Changing a Minibinder Against an ACT Domain-Containing Protein

The target is an ACT domain-containing protein from Spirochaetota, possibly just one domain of it.

Target sequence: MKIKQTSVALENKEGRLFELTYLLMRNQIDIRSFFVNEAAEFSGVHMILDKPDLALKVLKEKGYFVREVEVFALKADDRPGGLLKVLTVLKENGLNIEYVYGFGEKHEGKAIFVFRISDIDKAIEVIRSGLVESLDHDKVTGSRAASSWELVDTL

Starting binder, 92 residues: MKKKLKKINKKDLEELVNDMYKILKEEFGVDKKFKKDMKKILEKAKEKDGGSSLQKIRDLVELYEEAKENGDEALQEFAVFGMAAKYQKLLD

Computed backbone of the complex, before any changes:
Amino acid sequence: MKIKQTSVALENKEGRLFELTYLLMRNQIDIRSFFVNEAAEFSGVHMILDKPDLALKVLKEKGYFVREVEVFALKADDRPGGLLKVLTVLKENGLNIEYVYGFGEKHEGKAIFVFRISDIDKAIEVIRSGLVESLDHDKVTGSRAASSWELVDTL
Amino acid sequence: MKKKLKKINKKDLEELVNDMYKILKEEFGVDKKFKKDMKKILEKAKEKDGGSSLQKIRDLVELYEEAKENGDEALQEFAVFGMAAKYQKLLD
Repeated sequence: MKIKQTSVALENKEGRLFELTYLLMRNQIDIRSFFVNEAAEFSGVHMILDKPDLALKVLKEKGYFVREVEVFALKADDRPGGLLKVLTVLKENGLNIEYVYGFGEKHEGKAIFVFRISDIDKAIEVIRSGLVESLDHDKVTGSRAASSWELVDTL
Repeated sequence: MKKKLKKINKKDLEELVNDMYKILKEEFGVDKKFKKDMKKILEKAKEKDGGSSLQKIRDLVELYEEAKENGDEALQEFAVFGMAAKYQKLLD
């Protein structure tokens, strides 16, 4: 359920992102997805990597400010309104989403989105309970309701 | 709200090094060798710009502590990433 995100603090200076990605490439670490939130003088580079433990080791050895952050992923069909339903359920439970980004790969034919949230354990429980109830509603009505979103156990 | 620039004495520098190290160790797992290296870099920065860079870092330390007390993880990340970036700039 919980996924390791590798997060690097990076000065907004020409070549820094290239150096980071080059180091990962040289160590045969694949970037499966990433998100950059950019401030005026610095950025957070957030990545889902195929070899997160190796990445943490080599990045620390090279002097990068790197940490692991727990995130979760949801897979969904492509119907409009599905994301809003997830955001609504989380908001109604007092959960703040820090950011969301696309994974870039499909899982079992569905698009994947990665979520950073304030209380990941509560978020997973809320979504698991809410997703089960939504599926039961679809079954009762006999119609396909809006998009359904599912927790990704493993990537 | 920006505080007036004030001269950072030797005791203030040692406190900044300790506070910054505590945060960076918790967030990034830096070690004691890093702390020693960081102290040297901050000492050089103080001599170069009269403490202006160090005051900016002190402001970020205070922001981090306030954000942590309030449970504001986004602001905590902003502050600690800013600290890391400010330090990286001093390595130029």

The site lies mostly on the target's strands, with nonpolar A9 and F65, polar N37 and Y99, and charged R67, E98 and R116. Nearby loops add E11, E41 and F42. All structures and binding outcomes here are computed, not measured. Each variant is made from the baseline, the best design so far, and compared with it.

Q: Binder A85, in helix 4, rests against target E11 and F42. How does A to I at position 85 look for binding?

A: Promising: predicted binding improves, and the change is kept. I85 also reaches target A9 and L10, so the larger nonpolar side chain may fill spare room. The gain comes although binder Q88 loses its hydrogen bonds to the target backbone.

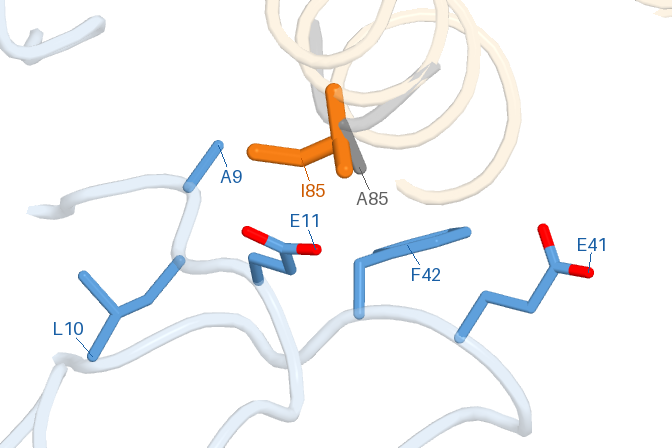
A to I at position 85 beside target A9, L10, E11 and F42, with the old side chain gray, the new one orange and target residues blue. Throughout, dashed lines are the polar contacts of just the one model drawn; a bond that most other predictions lack is treated as absent in the text.

Q: Binder L24, in helix 1, has no steady target contact, and A74, in helix 4, makes a backbone hydrogen bond to target E98. Claim: L to F at position 24 with A to Y at position 74 gives a better binder. Agree or disagree?

A: Agree, it is predicted to bind better, and both changes stay. F24 meets target F65, while Y74 lies against target Y99 and hydrogen-bonds to N37. Each new ring finds an aromatic partner, which plausibly helps, but we cannot divide the credit.

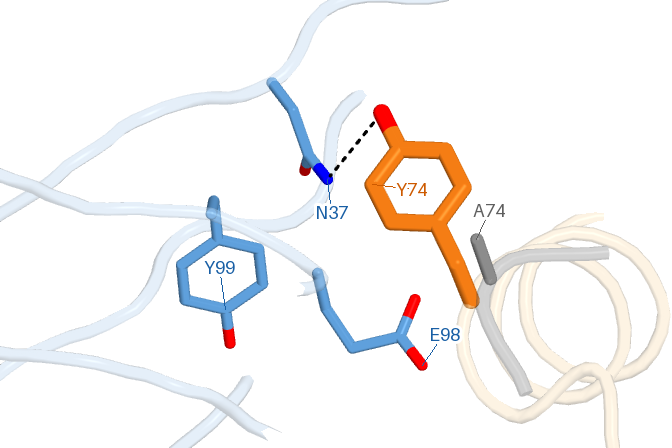
A to Y at position 74, with target N37, E98 and Y99.

Q: Binder E77, in helix 4, forms salt bridges with target R67 and R116. Would E to D at position 77 be expected to raise or lower binding?

A: Lower it sharply, by the prediction, so E77 stays. D77 still bridges both arginines, so the contacts alone do not explain this. Aspartate is one carbon shorter and may reach them only with poorer geometry.

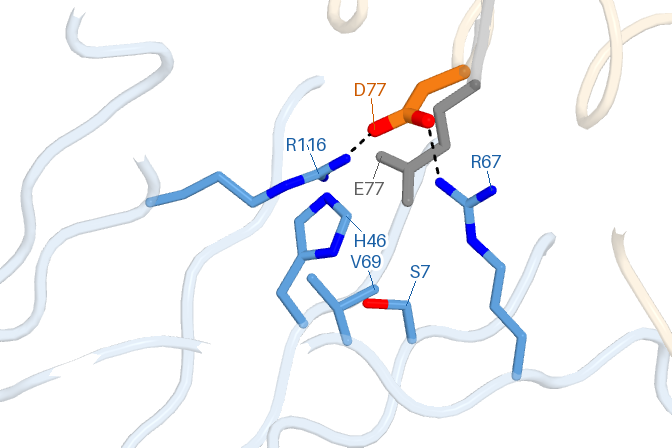
E to D at position 77, with target H46, R67 and R116.

Q: Binder E27, in helix 1, has a salt bridge with target R67. Should E to M at position 27 be considered a gain-of-binding change?

A: Yes, it gains predicted binding and joins the baseline. M27 lies along R67 and makes a backbone hydrogen bond with it, and binder K89 gains a salt bridge to target E11. Arginine has a hydrocarbon stem as well as a charged tip, and methionine may suit that stem.

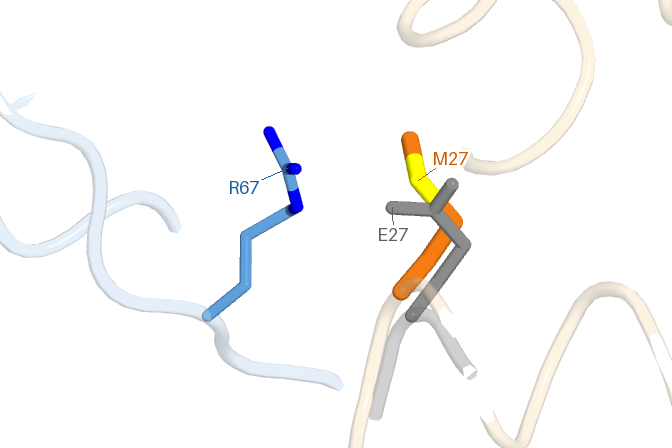
E to M at position 27, with target R67.

Q: Binder G82, in helix 4, only grazes target F42. Could you say whether G to I at position 82 is favourable?

A: It is strongly unfavourable in the prediction, and glycine stays. I82 does press against F42, but binder M27 loses its hydrogen bond to target R67, and binder F28 loses touch with that arginine. The added bulk may push the binder out of position.

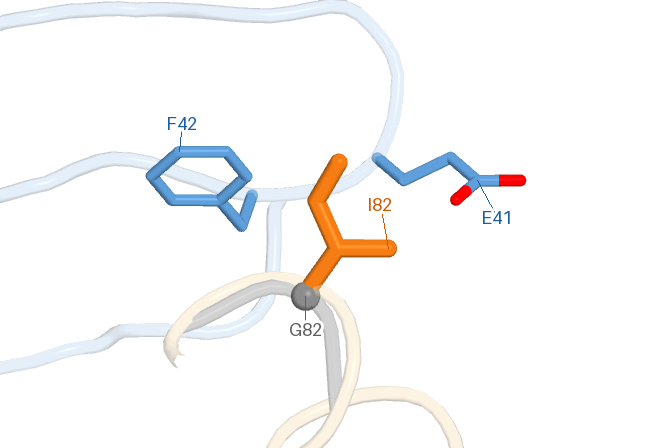
G to I at position 82, with target E41 and F42.

Q: Binder E73, in helix 4, touches target S118 and sits near the like charge of target E98. How does E to T at position 73 look?

A: Unremarkable, with predicted binding about level, and the baseline stands. T73 replaces the apparent repulsion with a hydrogen bond to E98, which suggests that the repulsion costs little.

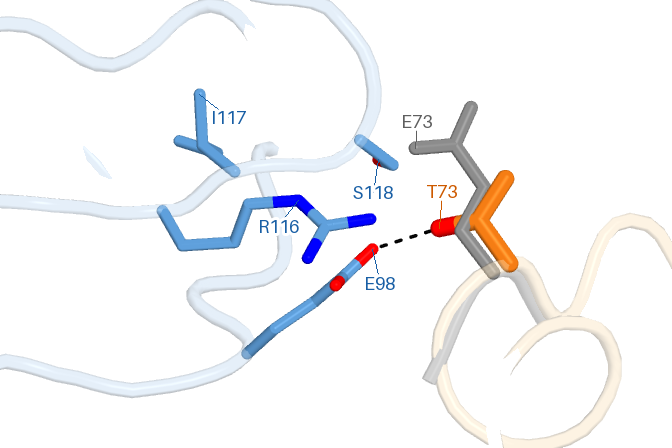
E to T at position 73, with target E98, R116 and S118.

Q: Binder I85 contacts target A9, L10, E11 and F42. Claim: I to G at position 85 makes a better binder. Agree or disagree?

A: Disagree; it is predicted to bind worse, so isoleucine remains. G85 just brushes E11 and F42. Binder Q88 regains its hydrogen bonds, but binder M27 and F28 lose backbone ones to target R67 and K60. In this baseline, the side chain may help seat the wider interface.

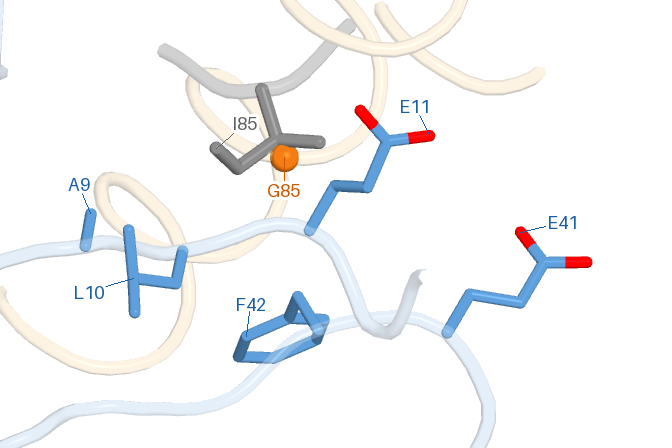
I to G at position 85, with target A9, L10, E11 and F42.

Q: Binder E73 still lies by target E98 and S118. Would E to K at position 73 be expected to raise or lower binding?

A: Neither; predicted binding hardly moves, and we keep E73. K73 hydrogen-bonds to the backbone of S118 but forms no salt bridge with E98. Charge seems to matter little at this position.

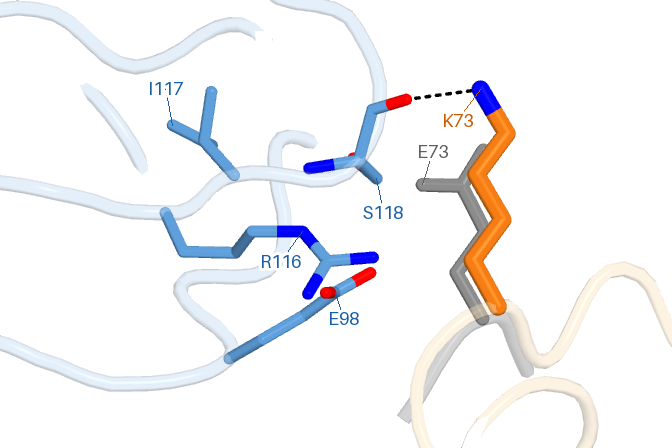
E to K at position 73, with target E98, R116 and S118.

Q: Binder E77 pairs with target R67 and R116. Does E to Q at position 77 count as a gain of binding?

A: No, it loses a great deal of predicted binding and is dropped. Q77 hydrogen-bonds to R67, but the salt bridges are gone. Glutamine keeps the length without the charge, and aspartate the charge without the length, so this position appears to need both.

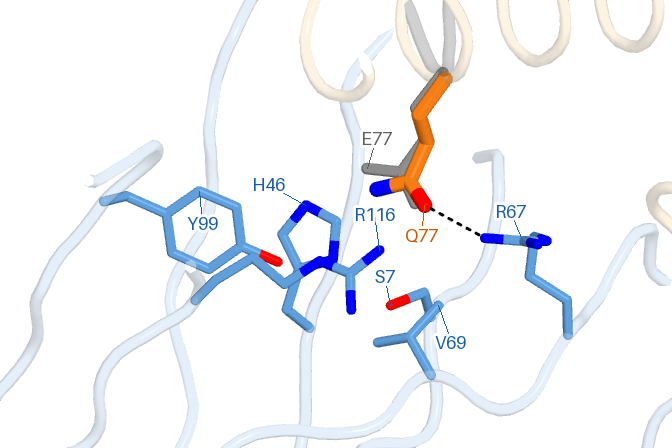
E to Q at position 77, with target R67, Y99 and R116.

Q: Binder D31, in a loop, and L60, in helix 3, have no steady target contact. Binder F34, in helix 2, touches target F65, and F78, in helix 4, touches target A39 and F42. Is it favourable to combine D to P at position 31, F to L at position 34, L to Y at position 60 and F to Q at position 78?

A: Yes, favourable as modelled, and all four are carried forward. P31 stays clear of the target, L34 skims F65, Y60 skims target E41 and F42, and Q78 still leans on F42. These contacts do not explain the gain. Proline might stiffen the loop, but no change is tested alone.

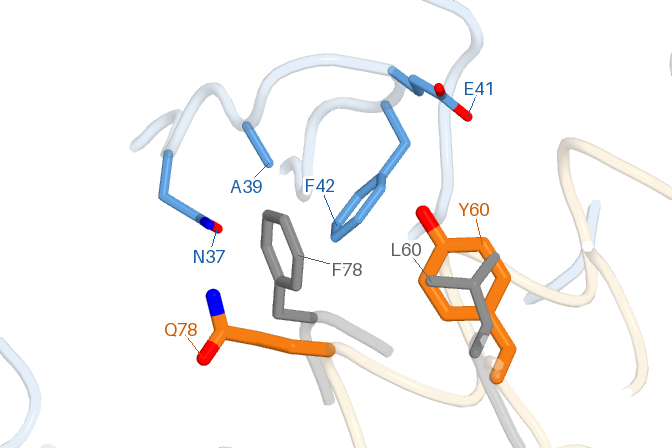
F to Q at position 78 and L to Y at position 60, with target A39, E41 and F42.

Q: Binder F24 touches target F65, and F28, also in helix 1, covers target F65, V66 and R67, with a backbone hydrogen bond to K60. In helix 4, binder Q78 and K89 touch target F42 and E11 respectively. How do F to V at position 24, F to L at position 28, Q to V at position 78 and K to H at position 89 look together?

A: Poor; predicted binding deteriorates, and none is kept. V24 still meets F65 and H89 hydrogen-bonds to E11, but L28 loses V66 and K60, V78 scarcely reaches F42, and binder M27 leaves R67. Shrinking the aromatic side chains may loosen helix 1's hold, though any of the four could be responsible.

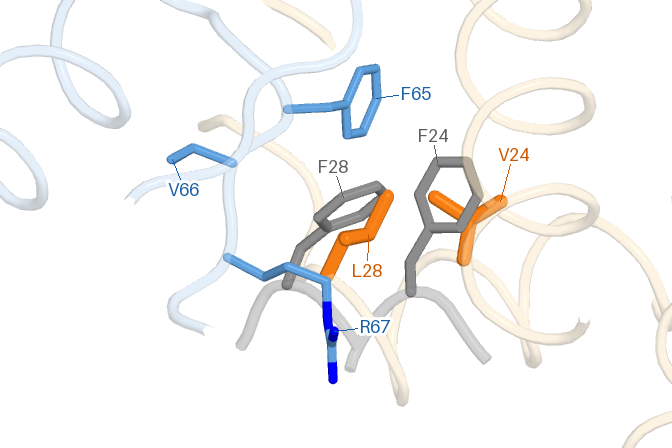
F to L at position 28 and F to V at position 24, with target F65, V66 and R67.

Q: Binder E73 now only grazes target R116. Claim: E to D at position 73 gives a better binder. Agree or disagree?

A: Disagree; the prediction is about equal, and E73 remains. D73 gains salt bridges to target R67 and R116, while binder M27 loses its hydrogen bond to R67 and binder F28 and F81 lose contact with it. Gains and losses may cancel.

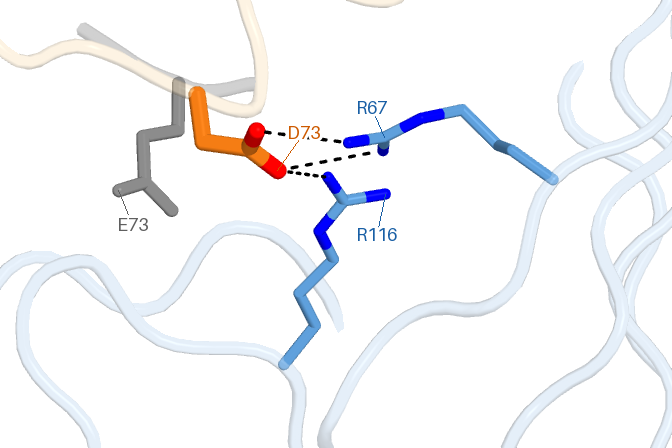
E to D at position 73, with target R67 and R116.

Q: Binder K46, in helix 2, makes no lasting target contact. Would K to Y at position 46 be expected to raise or lower binding?

A: Neither, most likely, and the baseline holds. Y46 also misses the target. Salt bridges appear from binder K56 to target E41 and from binder E73 to target R67, without a predicted benefit.

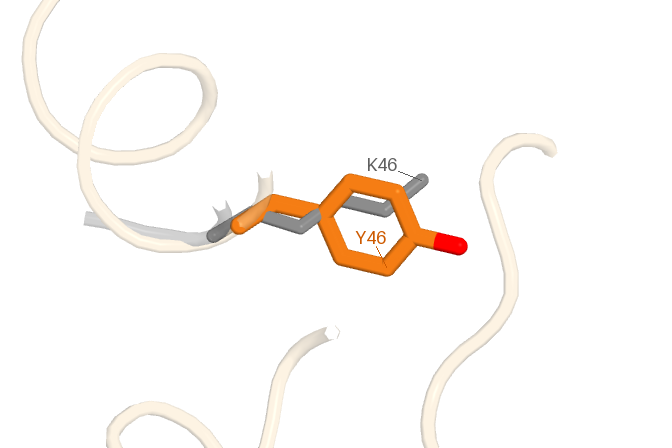
K to Y at position 46, with no target residue close enough to draw.

Q: Binder M38, also in helix 2, has no steady target partner. Should M to I at position 38 be considered a gain?

A: No, it is neutral for predicted binding and is not adopted. I38 finds no partner either, so this nonpolar swap probably leaves the interface undisturbed.

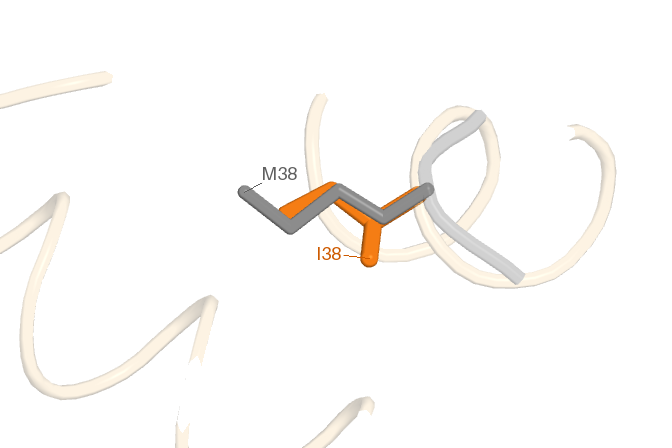
M to I at position 38, with no target residue close enough to draw.

Q: Binder I8, in a loop, has no steady target contact, and terminal D92 sits near the like charge of target E11. Could you say whether I to V at position 8 with D to S at position 92 is favourable?

A: Neither favourable nor harmful in the prediction, and we keep neither. V8 and S92 both lack steady contacts. Removing the charge may matter little because a chain end can move aside.

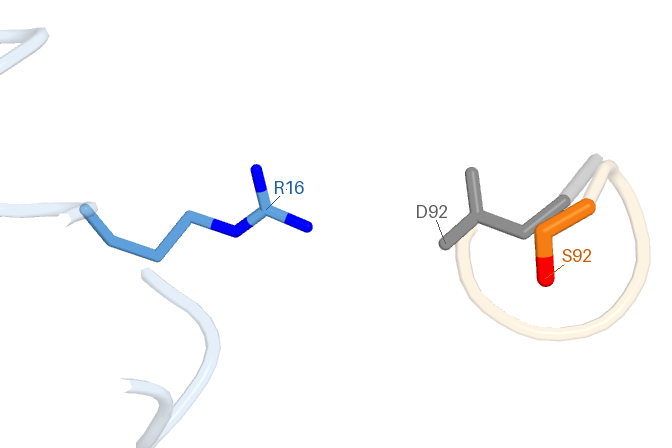
D to S at position 92, with target R16.

Q: Binder K6, in a loop, does not steadily touch the target. How does K to T at position 6 look?

A: Predicted binding is essentially unchanged, and K6 stays. T6 makes no contact either, and is presumably too remote to matter.

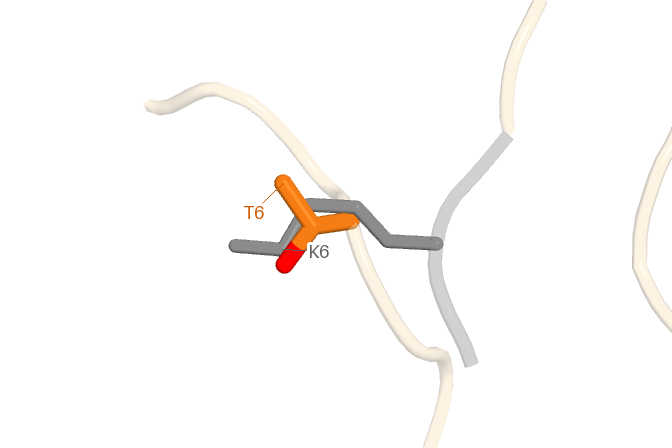
K to T at position 6, with no target residue close enough to draw.

Q: In the present baseline, binder I85 still contacts target A9, L10, E11 and F42. Claim: I to G at position 85 now gives a better binder. Agree or disagree?

A: Disagree; predicted binding is about equal, and I85 is retained. G85 only skims target E11, E41 and F42, but binder V30 and L34 gain contact with target F65, and binder Q88 hydrogen-bonds to the backbone of target A9. The hydrogen bonds of binder M27 and F28 survive this time. The cost of a change evidently can depend on the surrounding sequence.

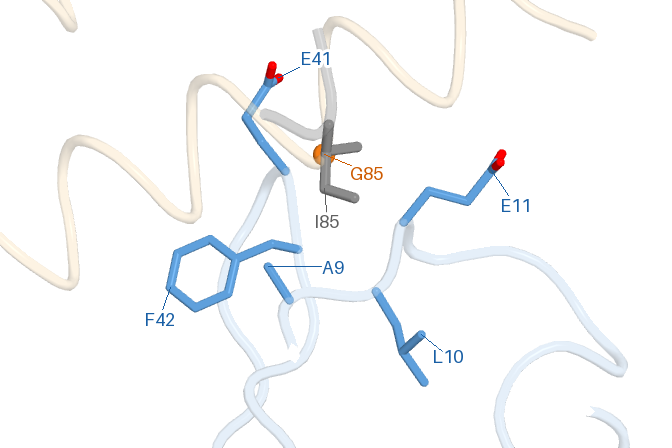
I to G at position 85, with target A9, L10, E11 and F42.

Q: Binder F24 touches target F65, E73 grazes target R116, I85 covers target A9 to E11 and F42, and K89 rests on target E11. Would F to G at position 24, E to D at position 73, I to F at position 85 and K to P at position 89 together raise or lower binding?

A: Lower it greatly, by the prediction, and the variant is discarded. The binder cannot be placed reliably, so there are no contacts to read. Glycine and proline can destabilize helices, and F85 may crowd its site. D73 alone is neutral, but the others cannot be separated.

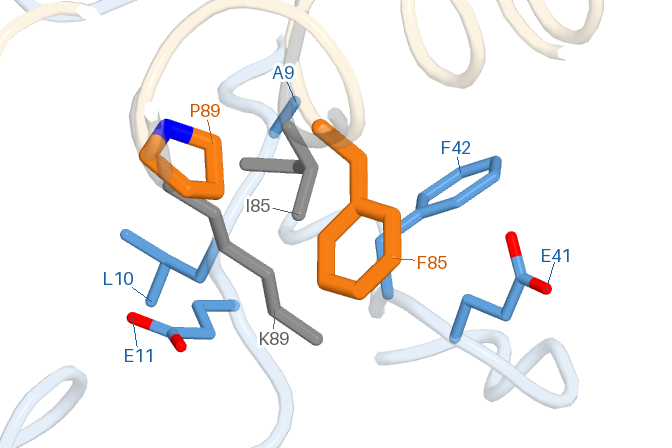
I to F at position 85 and K to P at position 89, with target A9, L10, E11 and F42.

The best design is the baseline that carries F24, M27, P31, L34, Y60, Y74, Q78 and I85. It is predicted to bind far better than the start, with a confidently modelled interface.

Final sequence: MKKKLKKINKKDLEELVNDMYKIFKEMFGVPKKLKKDMKKILEKAKEKDGGSSLQKIRDYVELYEEAKENGDEYLQEQAVFGMAIKYQKLLD

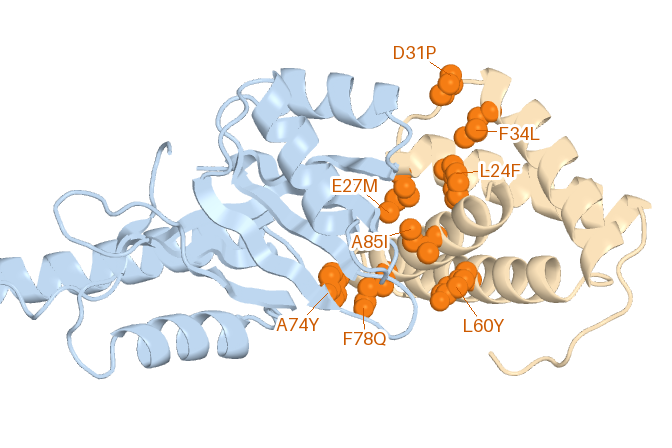
The final complex, with the target pale blue, the binder pale orange and side chains that differ from the start as orange spheres.

What does this target want? The predictions favor glutamate at binder position 77, with the charge and reach to pair with target R67 and R116. They favor methionine over glutamate at position 27, alongside R67, and isoleucine at position 85, against target A9 to E11 and F42, although the later baseline tolerates glycine there.

Binder aromatics supply much of the remaining modelled interface: F24, F28 and Y87 around target F65, Y74 by target N37 and Y99, and F81 across target S7 to A9, F42 and G44. Their individual contributions are untested.

The predictions argue against shortening or neutralizing E77, adding bulk at G82 and, less certainly, shrinking helix 1's aromatics or putting glycine and proline into the contacting helices. Changes at position 73 or away from the interface offer little, and a new salt bridge does not by itself promise better predicted binding.